# An antibody against a HesB/YadR/YfhF family protein

The surface this antibody covered on its target, a HesB/YadR/YfhF family protein from Bacillaceae, combined exposed strands, the side of a helix and nearby loops, with aromatic patches lying among glutamates. Nothing here was measured: both the structures and the effects of the mutations were computed.

Target: MTIKIDQEAFKWFEREFDTPKPFHIRLYPQYAGFGDKNKGYSLAFSLETPAIAAEQQIIDGITFYVESNDTWFFNETDVEIKYSDTAGEIFTKYNEHH

Starting antibody Fv: VH: QVQLVQSGAEVRKPGASTKVSCKASGYTFTSYNMHWVRQAPGQGLEWMGIIYLDNGRKTYAQKLQGRVTMTRDTSTSTVYMELSSLRSEDTAVYYCARVLSPDPEFPRVLAYWGQGTLVTVSS VL: QSVLTQPSSVSGTPGQRVTISCSGSSSYIGRMDVNWYQQLPGTAPKLLIYGNDERPSGVPDRFSGSKSGTSASLAISGLQSEDEADYYCAARGYYVNRGVFGGGTKLTVL

Predicted structure:
């Protein structure tokens, strides 16, 4: 699995996590949300130091990562994080491996 | 029966550190997450962060990242909040607060609060 | 500047109904539950409403909560002098794992 963060989505993360670089953003499944990939779970983001990262992407001083215990949510997919000008917020797109 | 008893008031100089304790009783300590919230004199409530007591993971408010540390001691059922490089604007009452339920439907409902700890930062 | 916006103050007379608004973005109010806290002078905050409209045991039914779109509201009917306090709404971000409080509303009972 891979993590891709579009340039405008990255700027959104810089605004939302307004803290001095470098820092770490954990991508994780949160329960009780709706979601495109798994019913009852949706993707969330947390300012947390990695414990055992299975996948990561470093962009301009920010590390976006997935913990090994969370890889079940992303199995056989790549995740894109994009930005919607209309909604003024990010959204996610999952692409199957084939 | 849930009780959260915090350590006493402190006076610190700028640049020092403070470590506030919150001793929990009346429930299974590791089953419920703990938050810290502070309130400067005459100001509103400010969320500082959460520590997950089952595994020790934590996340902090962005403005405090790098200065705050939250820890736990399961043998004494105590949570700690340490704030370093103190400034005068860190003068506040610091509260620990326990969530209502471990249920993921209500993950951040702060039902039980400690009595508060006044930390004064003055030269 | 708070992510959740509340009026700085509201007032009423005994017996009246007052409301306190809390507005924010879709990510904080629209998609997430809103909780309310009461803080009497000199005391720790107390949970008043959770899950937008649920009352914990011991909170009188004259306190009620509601949410529509990106606006939440706390209503206090039958206003009493002991209701004079600061009131805070609170939420978590849908995308971002952080808690936020509104700036607080001072309720004055005239």
């Amino acid at each position: 699995m891979t993590i891709k963060i579009d340039q405008e989505a990255f700027k959104w993360f810089e605004r939302e996590f307004d803290t001095p670089k470098p820092f770490h953003i954990r991508l994780y499944p949160q329960y009780a949300g709706f979601g495109d990939k798994n019913k009852g779970y949706s993707l969330a983001f947390s300012l947390e130091t990695p414990a055992i990262a299975a996948e990561q992407q470093i962009i301009d001083g920010i590390t976006f990562y997935v913990e090994s215990n969370d890889t079940w949510f992303f199995n056989e997919t790549d995740v894109e994080i994009k930005y919607s000008d209309t909604a003024g917020e990010i959204f996610t797109k999952y692409n199957e491996h084939h | 029966q849930v009780q959260l008893v915090q350590s006493g008031a402190e006076v610190r100089k700028p640049g020092a550190s403070t470590k506030v304790s919150c001793k929990a009783s009346g429930y299974t300590f590791t089953s419920y997450n703990m938050h810290w919230v502070r309130q400067a004199p005459g100001q509103g409530l400010e969320w500082m962060g959460i520590i997950y007591l089952d595994n020790g993971r934590k996340t902090y408010a962005q403005k405090l990242q790098g200065r705050v540390t939250m820890t736990r001691d399961t043998s004494t059922s105590t949570v700690y909040m340490e704030l370093s490089s103190l400034r005068s604007e860190d003068t506040a009452v610091y509260y620990c607060a326990r969530v209502l339920s471990p249920d993921p439907e209500f993950p951040r409902v702060l039902a039980y609060w400690g009595q508060g700890t006044l930390v004064t930062v003055s030269s | 500047q708070s992510v959740l916006t509340q009026p700085s103050s509201v007032s009423g007379t005994p017996g009246q109904r007052v409301t306190i608004s809390c507005s924010g973005s879709s990510s904080y109010i629209g998609r997430m539950d809103v909780n309310w806290y009461q803080q009497l002078p000199g005391t720790a905050p107390k949970l008043l409403i959770y899950g937008n409209d649920e009352r914990p045991s011991g909170v009188p039914d004259r306190f009620s909560g509601s949410k529509s779109g990106t606006s939440a509201s706390l209503a206090i009917s039958g206003l009493q002098s002991e209701d004079e306090a600061d009131y805070y709404c609170a939420a978590r971000g849908y995308y971002v794992n952080r808690g936020v409080f509104g700036g607080g509303t001072k309720l004055t009972v005239l």

Numbering is sequential along each chain. Antibody residues are marked HC (heavy chain) or LC (light chain), and unmarked residues belong to the target. Each round mutated the best design so far and was compared with it.

## The acidic rim

Round 1 tried LC R31S/R98I, and computed binding fell sharply. LC R31 had formed a salt bridge with E89, and LC R98 another with E16. Neither replacement could pair with a glutamate, which may be why the model found no reliable placement for the antibody.

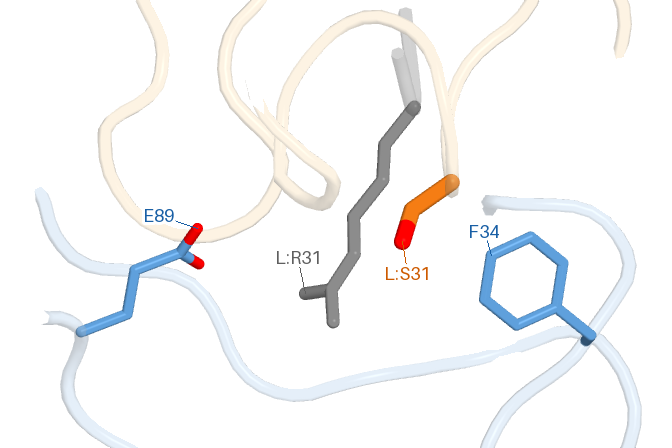
LC R31S with target F34 and E89; close-ups show the old side chain in gray, the new one in orange and target residues in blue. Dashes in these pictures mark polar contacts in a single prediction; a bond that most other predictions lack is treated as absent in the text.

Round 2, HC P107E with LC S27K, gave a better predicted binder and was carried forward. LC S27 had hydrogen-bonded to E89, whereas the longer, positive lysine formed a salt bridge with E16, and LC Y95 picked up a hydrogen bond to E89. HC 107 made no lasting contact in either form. The salt bridge offered an explanation, but was never tested alone.

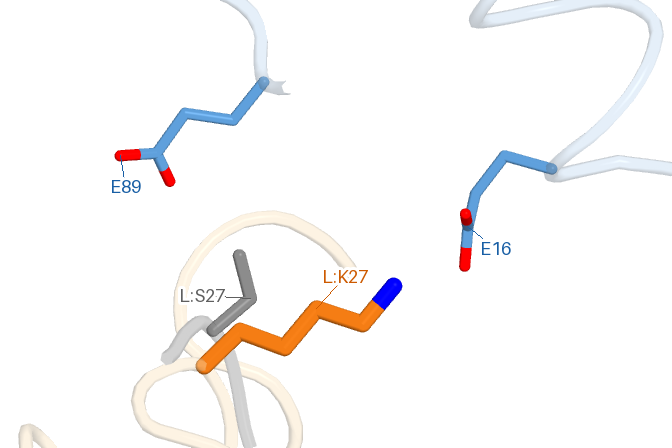
LC S27K with target E16 and E89.

## The strands and the helix beside them

In round 3, HC T59W with LC D33L was predicted to be strongly deleterious. HC T59 had hydrogen-bonded to the L47 backbone; tryptophan instead lay against Y28 and S46 and bonded to E48. LC D33 had touched F34 and bonded to the G35 backbone, and leucine did neither. The antibody shifted, perhaps to accommodate the bulky ring.

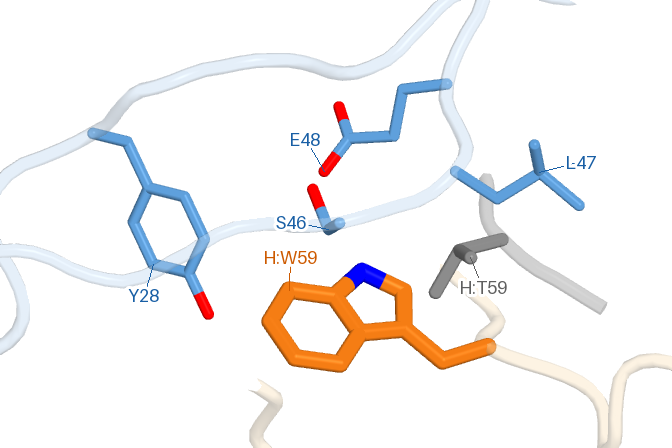
HC T59W with target Y28, S46, L47 and E48.

Round 4 brought LC R31N/V96Y, a far poorer predicted binder whose position was uncertain. Asparagine lacked the charge that had paired LC R31 with E89. LC V96 had rested against E16 and F17 on the helix, where tyrosine may have been too large.

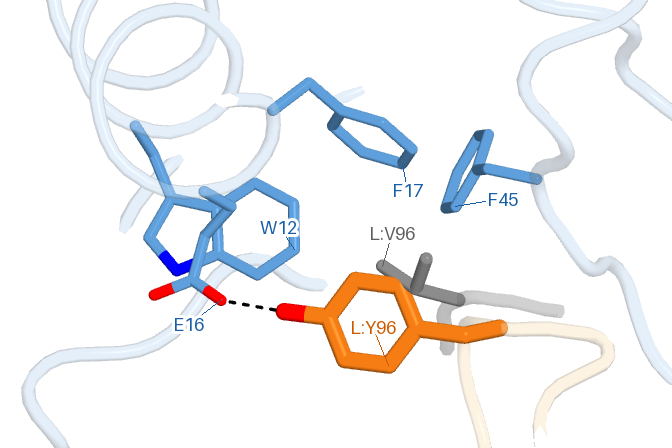
LC V96Y with target W12, E16, F17 and F45.

With HC P104W and LC V96S in round 5, binding became much less likely by the model, which could not settle on a complex. HC P104 had only grazed F34. Serine offered little of valine's nonpolar surface to F17, although the large tryptophan could equally have been responsible.

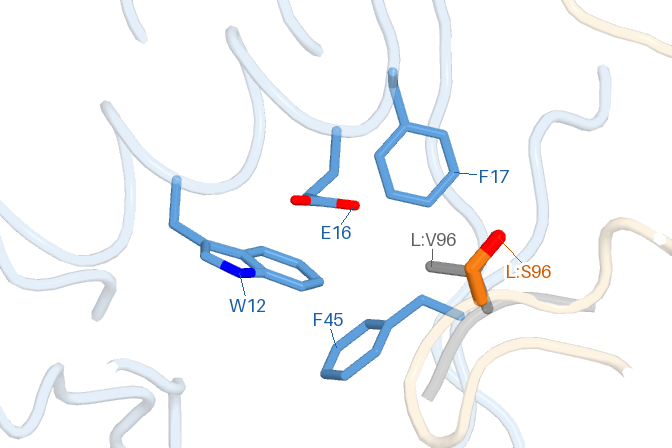
LC V96S with target W12, E16, F17 and F45.

Round 6 paired HC R57D with LC Y95L, and computed binding dropped steeply, again without a dependable structure. Aspartate put a negative charge where HC R57 had formed a salt bridge with E48. LC Y95 had nestled among W12, F45, E89 and I90, with hydrogen bonds to E89 and the backbones of F45 and I90. Leucine had neither its broad ring nor its hydroxyl.

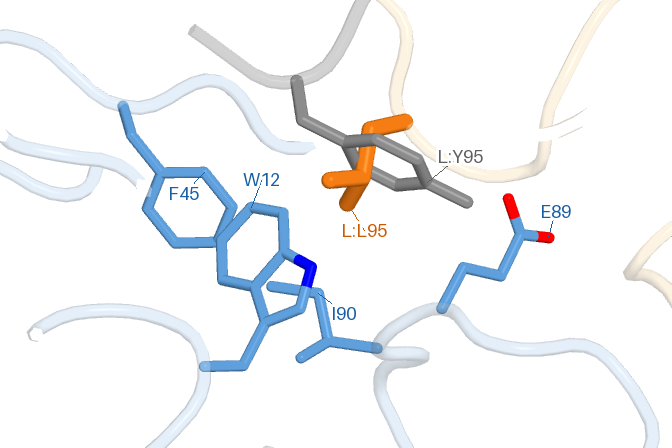
LC Y95L with target W12, F45, E89 and I90.

## CDR-L3 along the strand edge

Round 7, HC E105I with LC N97P, was predicted to be beneficial and became the best design so far. HC 105 touched Y31 before and after. LC N97 had contacted Y28 and hydrogen-bonded to S46 and the F45 backbone; proline simply sat against A44. LC V96 gained contact with W12, while HC T59 and LC Y95 lost hydrogen bonds. Proline's rigid ring may have held the loop in a shape that repaid those losses.

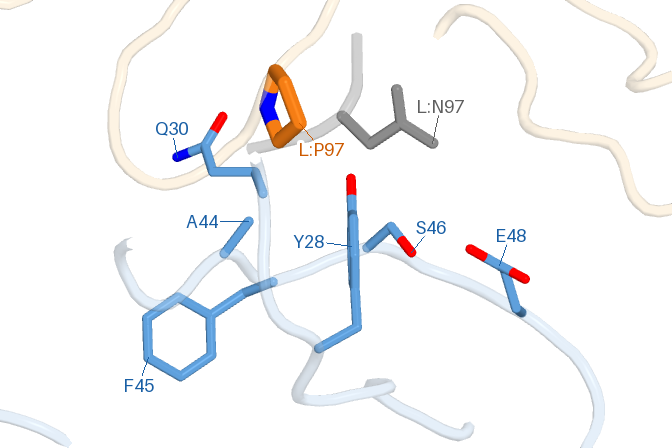
LC N97P with target Y28, Q30, A44, F45, S46 and E48.

LC Y94H/Y95M, in round 8, made a poorer predicted binder. Histidine kept the backbone hydrogen bond from LC Y94 to Q30 but lost the bond to S42. Methionine preserved the backbone pairing of LC Y95 with F45 and its contact with I90, but no longer lay against F45 or E89, suggesting a less complete fit.

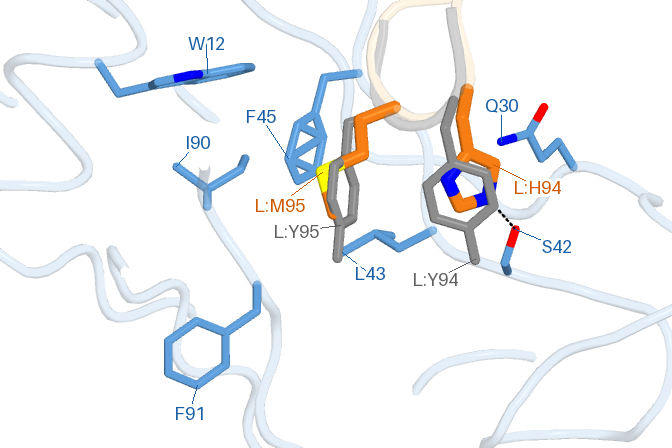
LC Y94H/Y95M with target W12, Q30, S42, L43, F45, I90 and F91.

Round 9 combined HC D103S with LC P97N, and computed binding went down. HC 103 had no persistent contact either way. Asparagine traded the A44 contact for its former interactions with Y28, F45 and S46, while LC V96 lost W12. Restoring hydrogen bonds was not enough, consistent with loop shape mattering more here.

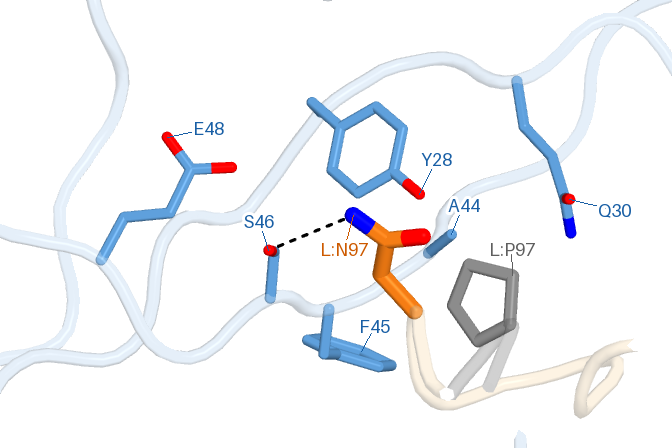
LC P97N with target Y28, Q30, A44, F45, S46 and E48.

For round 10, LC Y94D/R98F was far less likely to bind, by the model, and yielded no trustworthy arrangement. LC Y94 had bonded to Q30 and S42, while LC R98 had touched F17 and held E16 through both backbone and side chain. Removing a positive charge and adding a negative one probably suited this acidic surface badly.

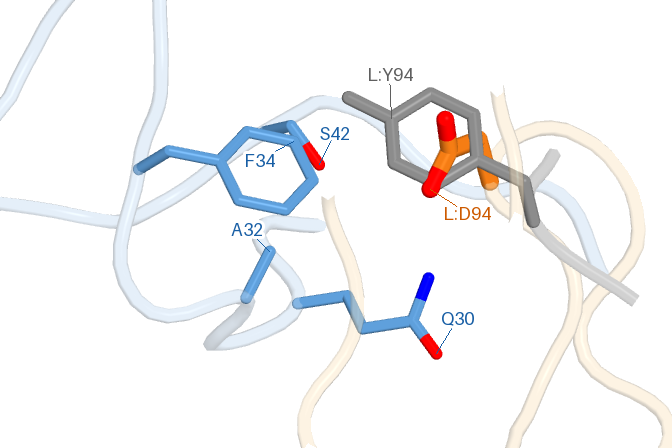
LC Y94D with target Q30, A32, F34 and S42.

Round 11, HC E107P with LC P97N, was a much poorer predicted binder. Asparagine again exchanged A44 for Y28, F45 and S46, and LC V96 again lost W12. The larger drop than in round 9 hinted that HC E107 mattered, but contacts could not explain it, since neither residue there steadily touched the target.

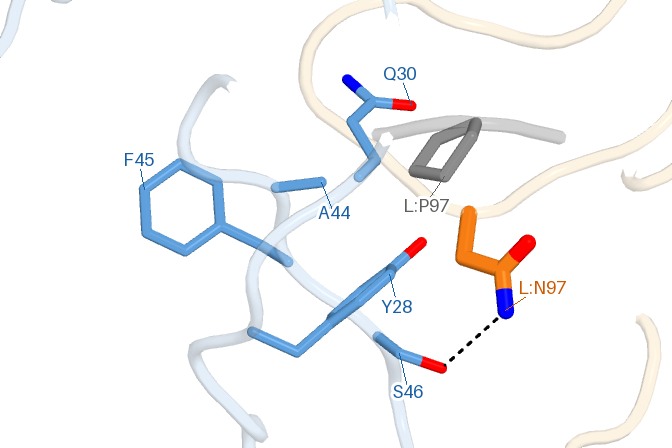
LC P97N with target Y28, Q30, A44, F45 and S46.

## The aromatic contacts and their neighbors

HC T59P with LC Y95F, in round 12, was predicted to be neutral and was not kept. Proline touched E48 as threonine had. Phenylalanine retained the tyrosine's contacts with F45, E89 and I90 and its backbone pairing, suggesting that the ring counted for more than the hydroxyl.

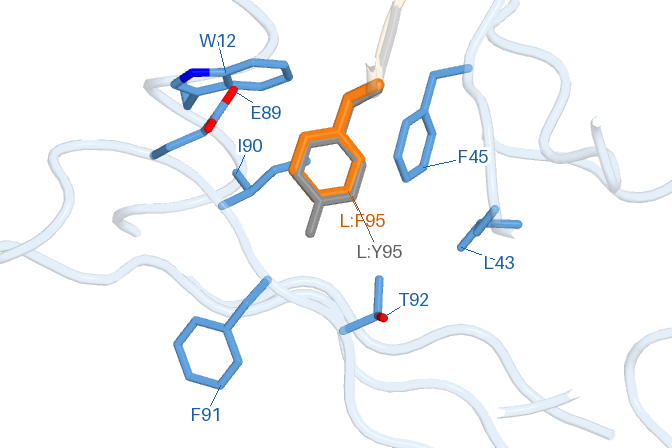
LC Y95F with target W12, L43, F45, E89, I90, F91 and T92.

In round 13, LC Y94L/V96L sent computed binding far down. LC 94 gave up its bonds to Q30 and S42 to lean on F34, and LC 96 added F45 to its contacts with W12, E16 and F17. Meanwhile LC K27 and LC R98 both lost their salt bridges to E16, a cost the extra nonpolar contact apparently could not cover.

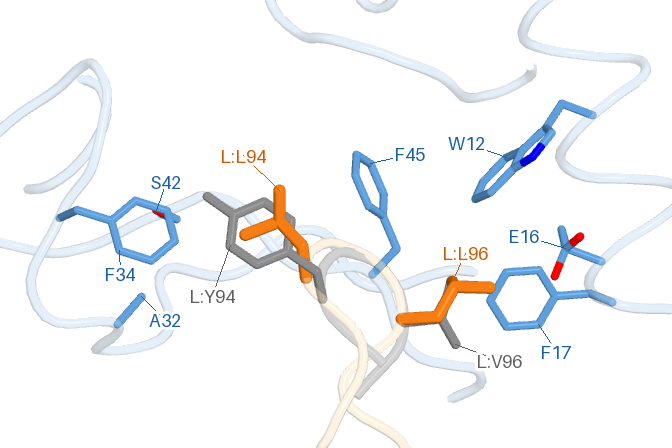
LC Y94L/V96L with target W12, E16, F17, A32, F34, S42 and F45.

Round 14 joined HC R57N to LC Y94L and was predicted to be severely deleterious. The short, neutral asparagine lost the E48 salt bridge and made no steady contact. Leucine again swapped Q30 and S42 for F34, this time with LC V96 unchanged, so suspicion fell on it as well.

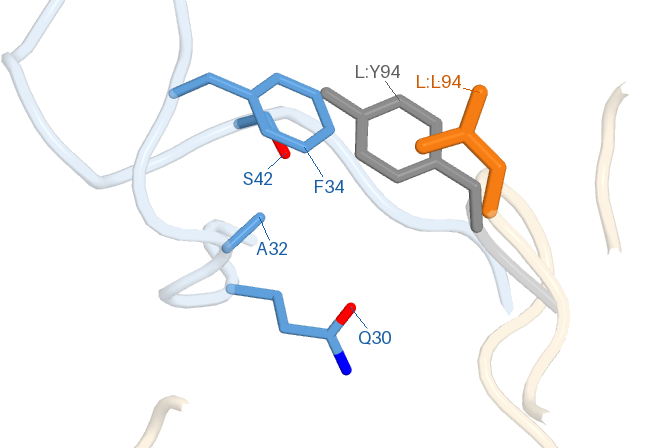
LC Y94L with target Q30, A32, F34 and S42.

Round 15, HC R57Y with LC Y95M, made binding much less likely in the model. Tyrosine lay against R26, removing a close pairing of positive charges but also the E48 salt bridge. Methionine kept F45 and I90 but lost E89. With all its replacements faring badly, HC R57 seemed worth keeping despite its positive neighbor.

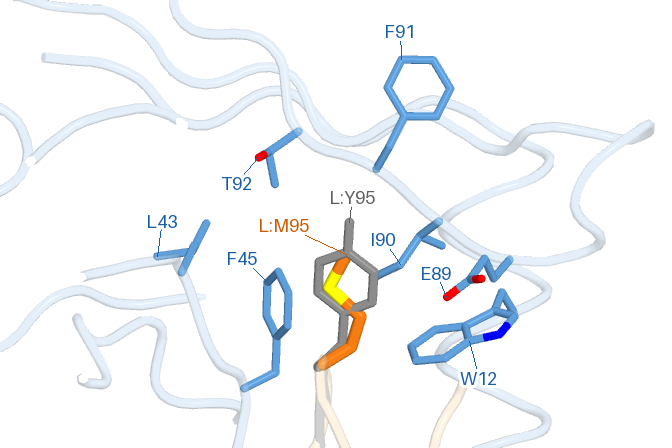
LC Y95M with target W12, L43, F45, E89, I90, F91 and T92.

## Around Y31 and back to the strand

Round 16 introduced HC I105E with LC M32I; computed binding went up, and both were kept. The restored glutamate touched Y31 just as isoleucine had, and LC 32 had no steady contact before or after. Nearby, LC R31 gained F34, LC R92 moved its hydrogen bond from Q30 to the Y31 backbone, and LC Y94 lost its bond to Q30. Any benefit was probably indirect and could not be assigned to either mutation.

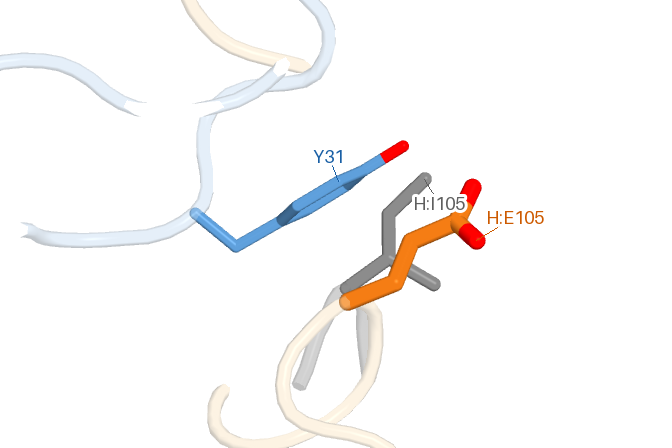
HC I105E with target Y31.

LC Y95I/P97Y, in round 17, gave a far poorer predicted binder that the model could not place with confidence. LC Y95 had spanned F45, E89, I90 and F91, and LC P97 had rested on A44. Losing both the flat aromatic ring and the proline's constraint may have undone the loop's fit.

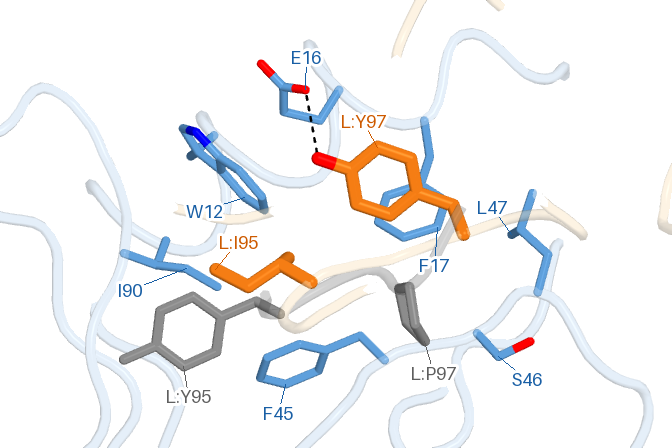
LC Y95I/P97Y with target W12, E16, F17, F45, S46, L47 and I90.

## What this surface wants

The best design overall came from round 16, carrying HC P107E and LC S27K/M32I/N97P. It was a far better predicted binder than the starting antibody, with a confidently modelled interface.

Final design: VH: QVQLVQSGAEVRKPGASTKVSCKASGYTFTSYNMHWVRQAPGQGLEWMGIIYLDNGRKTYAQKLQGRVTMTRDTSTSTVYMELSSLRSEDTAVYYCARVLSPDPEFERVLAYWGQGTLVTVSS VL: QSVLTQPSSVSGTPGQRVTISCSGSSKYIGRIDVNWYQQLPGTAPKLLIYGNDERPSGVPDRFSGSKSGTSASLAISGLQSEDEADYYCAARGYYVPRGVFGGGTKLTVL

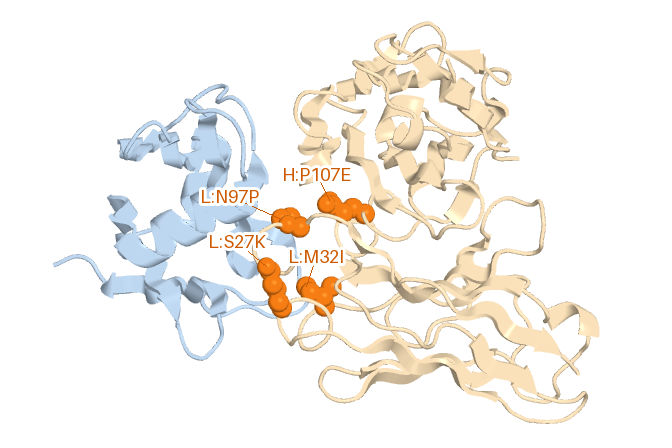
The whole final complex, with the target in pale blue, the antibody in pale orange and side chains that differ from the start as orange spheres.

Because mutations came in pairs, preferences at single positions remain inferences. The predictions favor a CDR-L3 that follows the strand around F45: tyrosine at LC 94 near F34 and S42, tyrosine or phenylalanine at LC 95 against F45 and I90, a compact valine at LC 96 against W12 and F17, and proline at LC 97 over A44.

Around that core, they favor long, positive side chains facing the glutamates: LC K27 and LC R98 at E16, LC R31 at E89 and HC R57 at E48. HC E107 and LC I32 accompanied gains without lasting target contacts of their own. The models argue against removing those positive charges, replacing the aromatic rings with aliphatic or polar side chains, changing the size of LC V96, or pursuing extra contacts at the expense of the loop's fit.